Scientist: The target is a phage tail protein: MSWTQDDVKRLKVAIASGQLSVRHGDRQVTYQSVEAMLTALDRMESELAAAAPARKPATRRYRFTTLRGF
The starting binder is a nanobody: EVQLQASGGGLVQAGGSLRLSCAASRSISSIRSNGWYRQAPGKQRELVASIGRGGSTVYPDSVKGRFAISRDNAENTVYLQMNSLKPEDTAVYYCNTIDLSGESFWGQGTQVTVSS

The two are predicted to dock like this:
């Protein structure tokens, strides 16, 4: 699962406004409590921190496009 | 088991400031967040500040810009600085820790009373 900084911002806004429902991408997520939202926030922030600047290079597969297909 | 002790409450005039402290009985090295909550008579308990493992903070709009949470890891203490206090801030204030398993631990509360 890939979280973005926008997901973190939306979760923080919902916590600040007392809302238990947050839109993440094309999903609507409803949390059981503020504590559950804080747990989710910790997970998102931890995943984003782990994905920051020490990224491994992606493994590339080259596909040769046909002369007509690009 | 973690024991939390909140202190620093009292009676203060509107516009005044208080600083609350929450001391943990032992090092909390495996936490997700620390938080402050409040509950006024007849109302549900509500979050007033949280601080995450990396220092990220969240405040409800009702206190944003007036309250500030901070943490001193060397002292195992979490603070809540409360400025520009209003009568509607009158409540019992509780500190809380959410551990890595997601379990919540609560301290005894401290009364804050803001007179007009």
């Amino acid at each position: 699962m890939s979280w973005t900084q926008d997901d973190v911002k939306r979760l923080k806004v919902a916590i600040a406004s007392g809302q238990l429902s947050v839109r993440h991408g094309d999903r609507q997520v409803t949390y059981q409590s503020v504590e559950a939202m804080l747990t989710a926030l910790d997970r998102m922030e931890s995943e984003l921190a782990a994905a920051a600047p020490a990224r491994k290079p992606a493994t590339r597969r080259y596909r040769f496009t046909t002369l007509r297909g690009f | 088991e973690v024991q939390l002790q909140a202190s620093g409450g009292g009676l203060v005039q509107a516009g005044g400031s208080l600083r609350l402290s929450c001391a943990a009985s032992r090092s909390i090295s495996s936490i997700r967040s620390n938080g402050w909550y409040r509950q006024a008579p007849g109302k549900q308990r509500e979050l007033v500040a949280s601080i995450g493992r990396g220092g990220s903070t969240v405040y409800p709009d009702s206190v944003k810009g007036r309250f500030a949470i901070s943490r001193d890891n060397a002292e195992n203490t979490v603070y809540l600085q409360m400025n520009s206090l209003k009568p509607e801030d009158t409540a019992v204030y509780y500190c809380n820790t959410i551990d890595l398993s997601g379990e919540s631990f609560w301290g005894q509360g401290t009364q804050v009373t803001v007179s007009s």
How does it sit?

Colleague: Against a helical surface. Structures and binding outcomes here are all computed, with nothing measured. Numbering each chain sequentially, binder R32 and R53 form salt bridges with target D42. Binder S56 hydrogen-bonds to target K12 and E45, while binder L47, S50, V58 and I98 cover a strip including target I15, V34 and L38.

Scientist: Binder Y59 grazes target A16, and S104 grazes target E35. Does Y59→H/S104→G favour binding or disfavour it?

Colleague: Disfavours it, by prediction. H59 still grazes, G104 loses contact, and binder Y37 gains a hydrogen bond to target E35. These small shifts don't explain the decline.

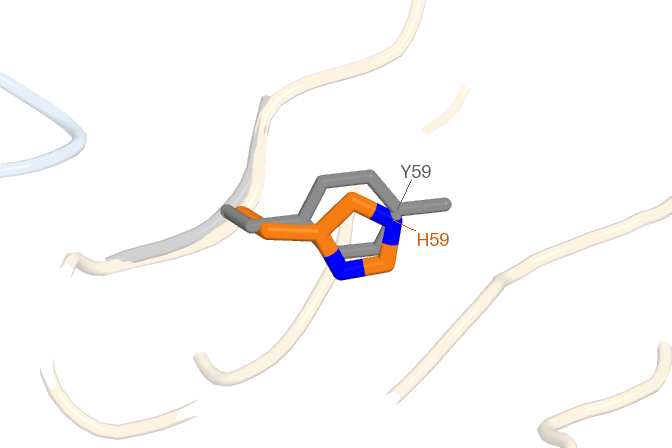
Y59→H, old binder overlaid on the new pose, with no target residue near enough to draw; close-ups show old side chains gray, new ones orange and target residues blue. Throughout, dashed lines are the polar contacts of just the one model drawn; some don't hold up in repeat predictions, and the text doesn't count them.

Scientist: S33 brushes target L38, and S56 has those two hydrogen bonds. What happens to affinity with S33→V/S56→R?

Colleague: Predicted affinity falls sharply, and no reliable pose emerges. A long, positive arginine may fit badly beside target K12, though valine could also be responsible.

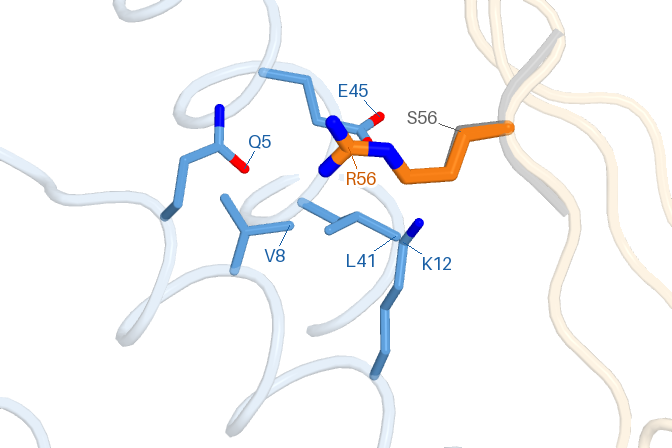
S56→R overlaid on the earlier pose, near target K12, L41 and E45.

Scientist: G52 has no stable contact, and G102 skims target T39. Which binds more tightly, G52→M/G102→S or the incumbent?

Colleague: The variant, in the prediction, so it becomes the incumbent. M52 lies against target L38, L41 and D42, while S102 still only skims. Binder Y37 settles against target V34 and E35, and S56 loses its bond to target K12. Methionine plausibly fills an empty hydrophobic space, though neither mutation is isolated.

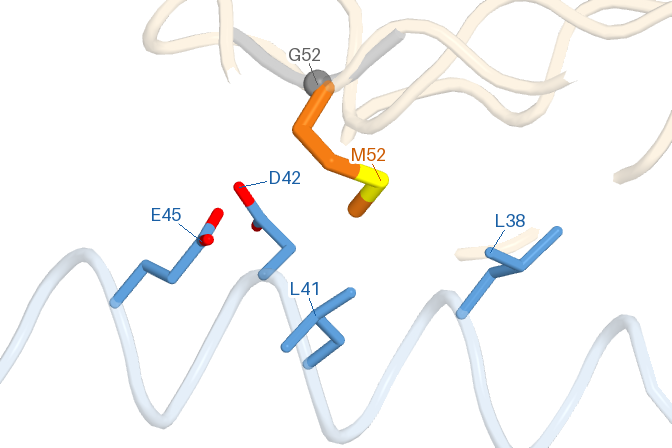
G52→M with target L38, L41, D42 and E45.

Scientist: I98 rests on target E35 and L38, and S104 grazes target E35. Is binding better after I98→V/S104→R?

Colleague: Not better; it's modelled as about unchanged, so the incumbent stays. The shorter V98 loses contact, while R104 leans on target E35. Loss and gain may cancel.

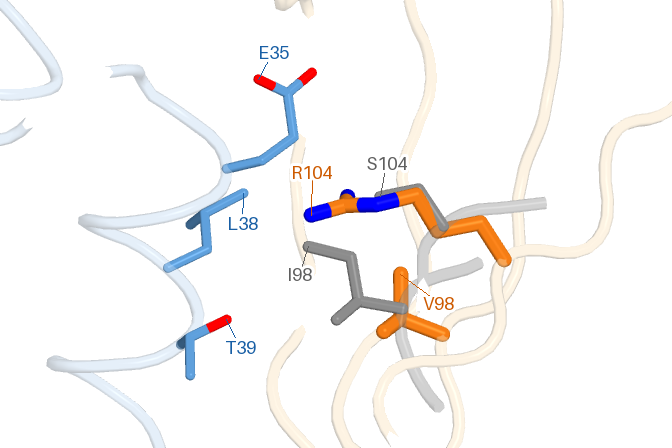
I98→V/S104→R with target E35, L38 and T39.

Scientist: Besides its salt bridge, R53 hydrogen-bonds to target S46. If the incumbent acquires R53→Q along with I98→Y at that E35 and L38 contact, which way does binding move?

Colleague: Far downward, the prediction says. Neutral Q53 hardly reaches target D42, Y98 keeps only target E35, and binder R32 loses its packing. Weakened anchoring around D42 is a likely cause, but tyrosine's bulk may contribute.

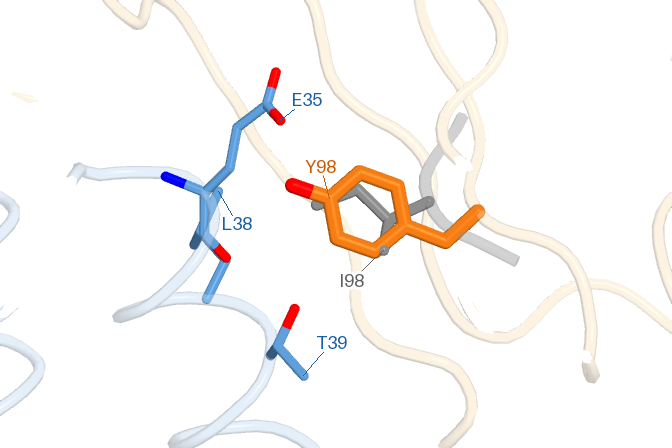
I98→Y with target E35, L38 and T39.

Scientist: R32 packs against target T39 and D42, near positive target R43, and Y59 grazes target A16. Assume R32→T/Y59→L. Is binding predicted to drop?

Colleague: Yes, steeply. The nanobody sits differently, with T32 on target V34 and L38, and L59 brushing target K9. Losing the long, positive side chain may release the original pose.

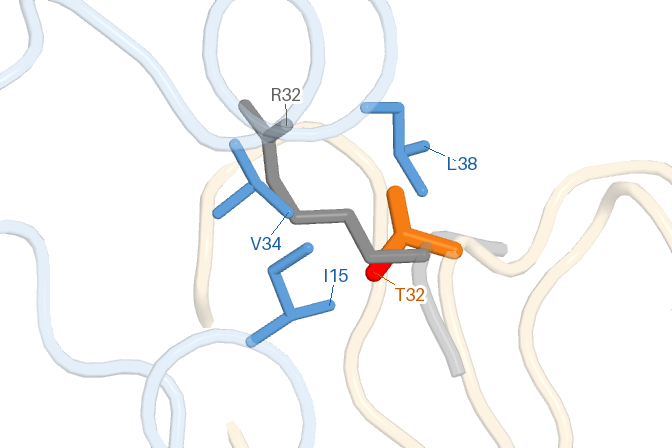
R32→T, old binder overlaid on the new pose, with target I15, V34 and L38.

Scientist: G54 has no lasting contact, and V58 sits on target K12 and I15. Does G54→L/V58→I favour binding?

Colleague: It's predicted to, and this becomes the incumbent. L54 packs on target E45, and I58 adds target A16. Binder M52 also reaches target E45, L47 moves from target V34 to I15, and T57 gains a backbone hydrogen bond to target K12. The added coverage seems to outweigh binder Y37 and R45 losing target E35.

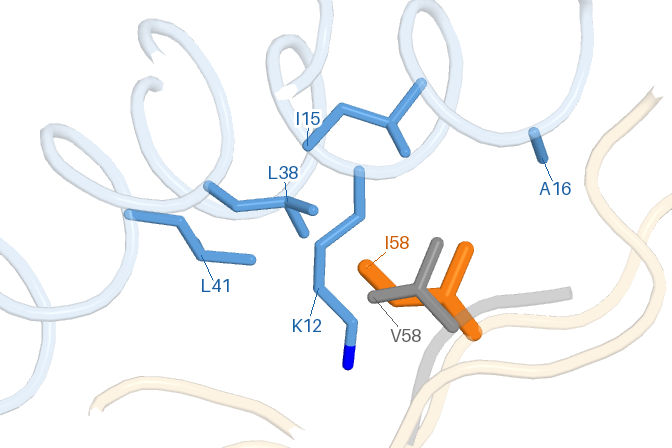
V58→I with target K12, I15, A16, L38 and L41.

Scientist: R32 still bridges to target D42, and N34 has no steady partner. What happens to affinity with R32→K/N34→V?

Colleague: Computed affinity falls. K32 keeps the packing on target T39 and D42 without the salt bridge, V34 finds no partner, and binder L47 loses target I15. Either mutation could be responsible.

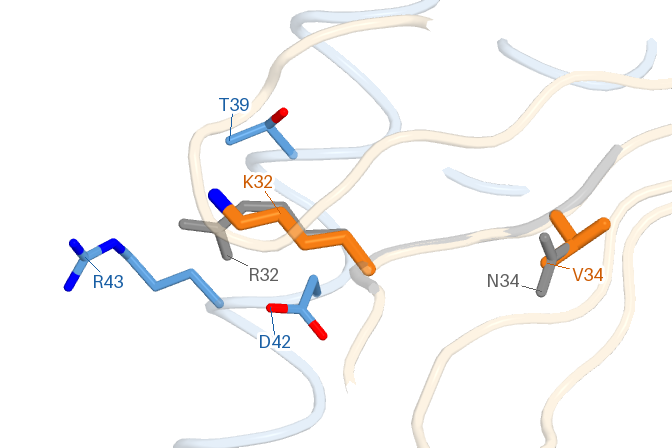
R32→K/N34→V with target T39, D42 and R43.

Scientist: M52 spans target L38, L41, D42 and E45, and R32 holds target D42. Which binds more tightly, R32→A/M52→L or the incumbent?

Colleague: The incumbent, by a wide predicted margin. The pose shifts, putting A32 on target V34 and L52 on target K12 and I15. Removing two contacts with target D42 probably lets the binder slide.

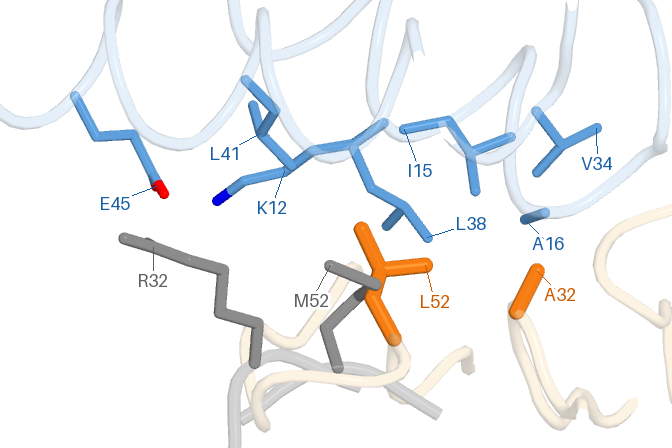
R32→A/M52→L with target K12, I15, V34 and L38.

Scientist: Starting from those same contacts, is binding better after R32→L/M52→I?

Colleague: No, it's predicted to be much worse. In a different pose, L32 lands on target K12, I15 and A16, while I52 only brushes target V34 and L38. Leucine cannot pair with aspartate's charge, and branched isoleucine may lack methionine's reach.

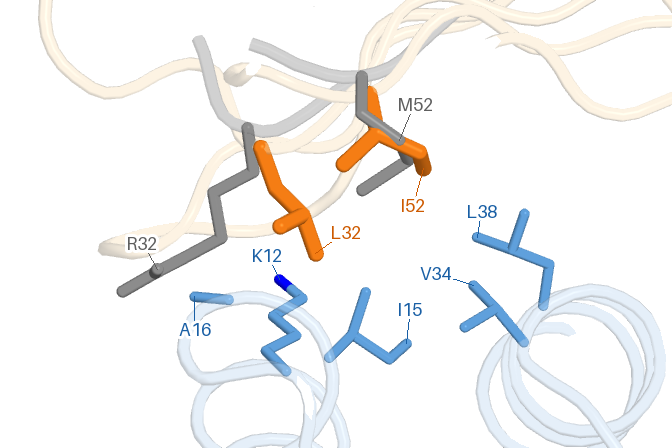
R32→L/M52→I, old binder overlaid on the new pose, with target K12, I15, A16, V34 and L38.

Scientist: S50 only skims target L38, and R32 has its salt bridge. Which way would R32→K/S50→I move binding?

Colleague: Probably nowhere; the prediction stays flat, and the incumbent remains. K32 packs on target T39 and D42, and I50 on target L38. Lysine looks tolerable, though better packing at 50 could mask a cost.

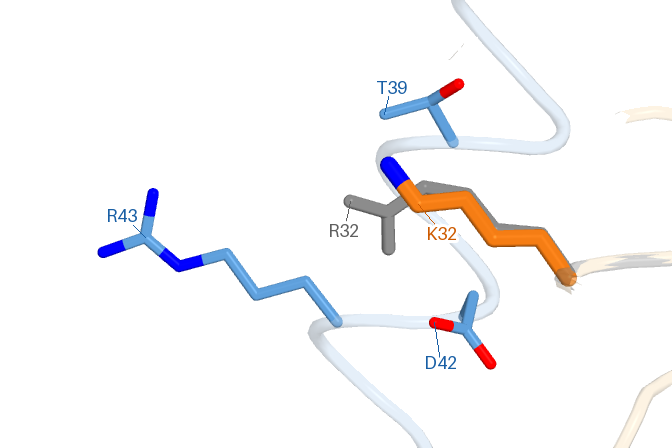
R32→K with target T39, D42 and R43.

Scientist: Assume R32→I/M52→I, replacing two residues that lie against target D42. Is binding predicted to drop?

Colleague: Yes, heavily. The binder takes another pose, with I32 on target K12, I15 and A16, and I52 making only glancing contacts. Again, an uncharged residue at 32 accompanies displacement, though never as the sole mutation.

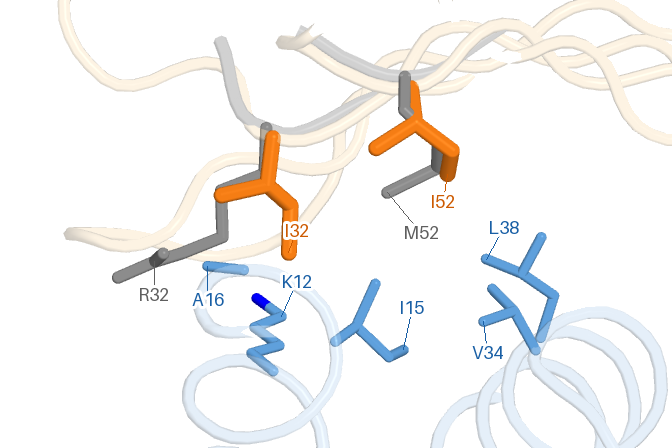
R32→I/M52→I, old binder overlaid on the new pose, with target K12, I15, A16, V34 and L38.

Scientist: S33 brushes target L38, and T57's backbone bonds to target K12. Does S33→L/T57→S favour binding or disfavour it?

Colleague: The prediction disfavours it. L33 packs on target L38, but the pose shifts and S57 loses contact. Binder M52 loses target E45, and I58 loses target A16. Extra bulk at 33 may nudge CDR2 out of place.

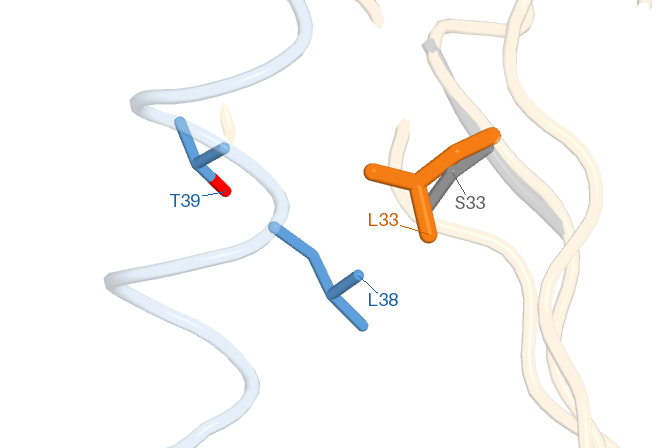
S33→L, old binder overlaid on the new pose, with target L38 and T39.

Scientist: R53 engages target D42 and S46, and I58 covers target K12, I15 and A16. What happens to affinity with R53→G/I58→L?

Colleague: It's expected to fall. G53 retains neither polar bond, L58 misses target A16, and binder T57 loses its backbone bond. Both the missing charge and the altered branching could matter.

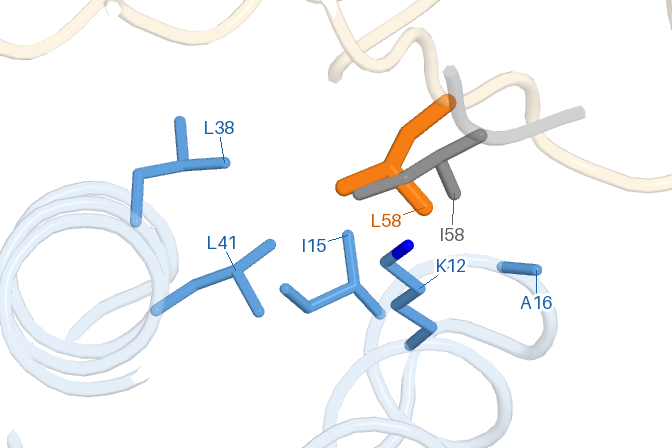
I58→L with target K12, I15, A16, L38 and L41.

Scientist: I31 has no steady contact, and S50 skims target L38. Which binds more tightly, I31→M/S50→I or the incumbent?

Colleague: The variant, as modelled, and both mutations carry forward. I50 packs on target L38, while M31 remains out of contact. Hydrophobic packing is the visible explanation, but I50 brought no net gain alongside K32, so an indirect contribution from M31 remains possible.

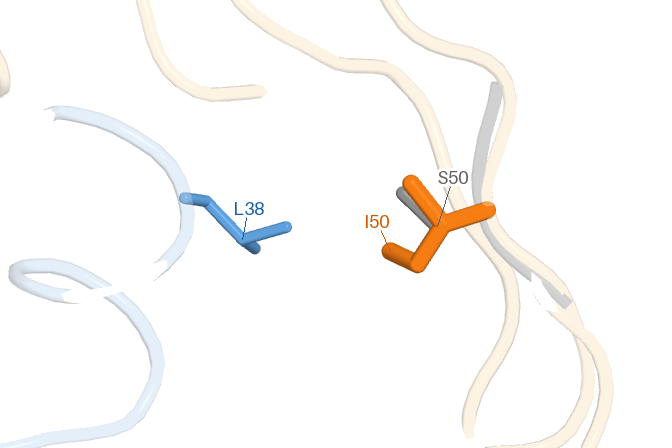
S50→I with target L38.

Scientist: R32 holds target T39 and D42, and I58 covers target K12, I15 and A16. Is binding better after R32→K/I58→V?

Colleague: Not better; it's predicted to be about level, so the incumbent stands. K32 packs only on target D42, and V58 keeps all three neighbours. Binder S56 replaces T57 in bonding to target K12, and S102 loses a hydrogen bond to target T39. Both conservative mutations appear tolerable here.

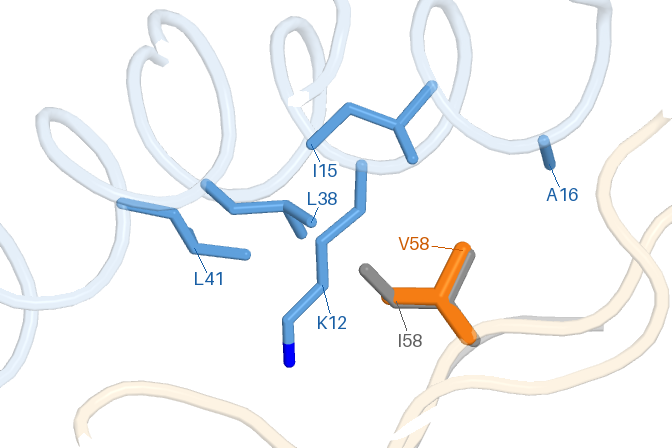
I58→V with target K12, I15, A16, L38 and L41.

Scientist: S33 and S104 lightly touch target L38 and E35, respectively. Which way would S33→M/S104→H move binding?

Colleague: Downward, according to the prediction. Both new side chains pack against those same partners, so the contacts don't explain the loss.

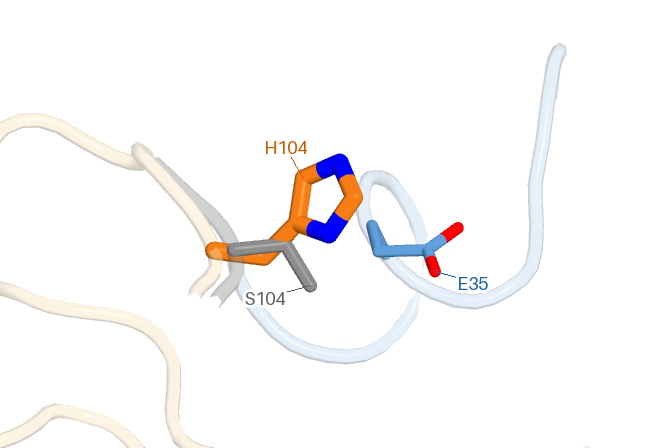
S104→H with target E35.

Scientist: Which design comes out best overall?

Colleague: The one carrying I31→M/S50→I/G52→M/G54→L/V58→I/G102→S. It has a confidently modelled interface and is predicted to bind far better than the start.
Its sequence is: EVQLQASGGGLVQAGGSLRLSCAASRSISSMRSNGWYRQAPGKQRELVAIIMRLGSTIYPDSVKGRFAISRDNAENTVYLQMNSLKPEDTAVYYCNTIDLSSESFWGQGTQVTVSS

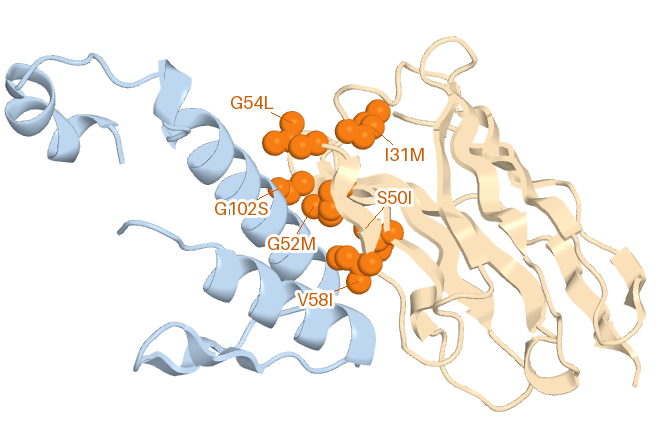
The final complex, with the target pale blue, the binder pale orange and side chains differing from the start as orange spheres.

Scientist: So what does this target want from a binder?

Colleague: The predictions favour long, positive side chains around target D42: arginine at binder 53, and arginine or sometimes lysine at 32. They also favour hydrophobic coverage along the helices, with I50, M52 and I98 on target L38, L54 on target E45, and L47 plus isoleucine or valine at 58 on target I15. Binder S56, T57's backbone and S102 supply hydrogen bonds to target E45, K12 and T39.

They argue against uncharged residues at 32 or 53, branched replacements for M52, larger residues at 33 and arginine at 56. All of those came paired with other mutations, so individual blame is uncertain. Added bulk seems to help where it fills space while leaving the contacts around target D42 intact.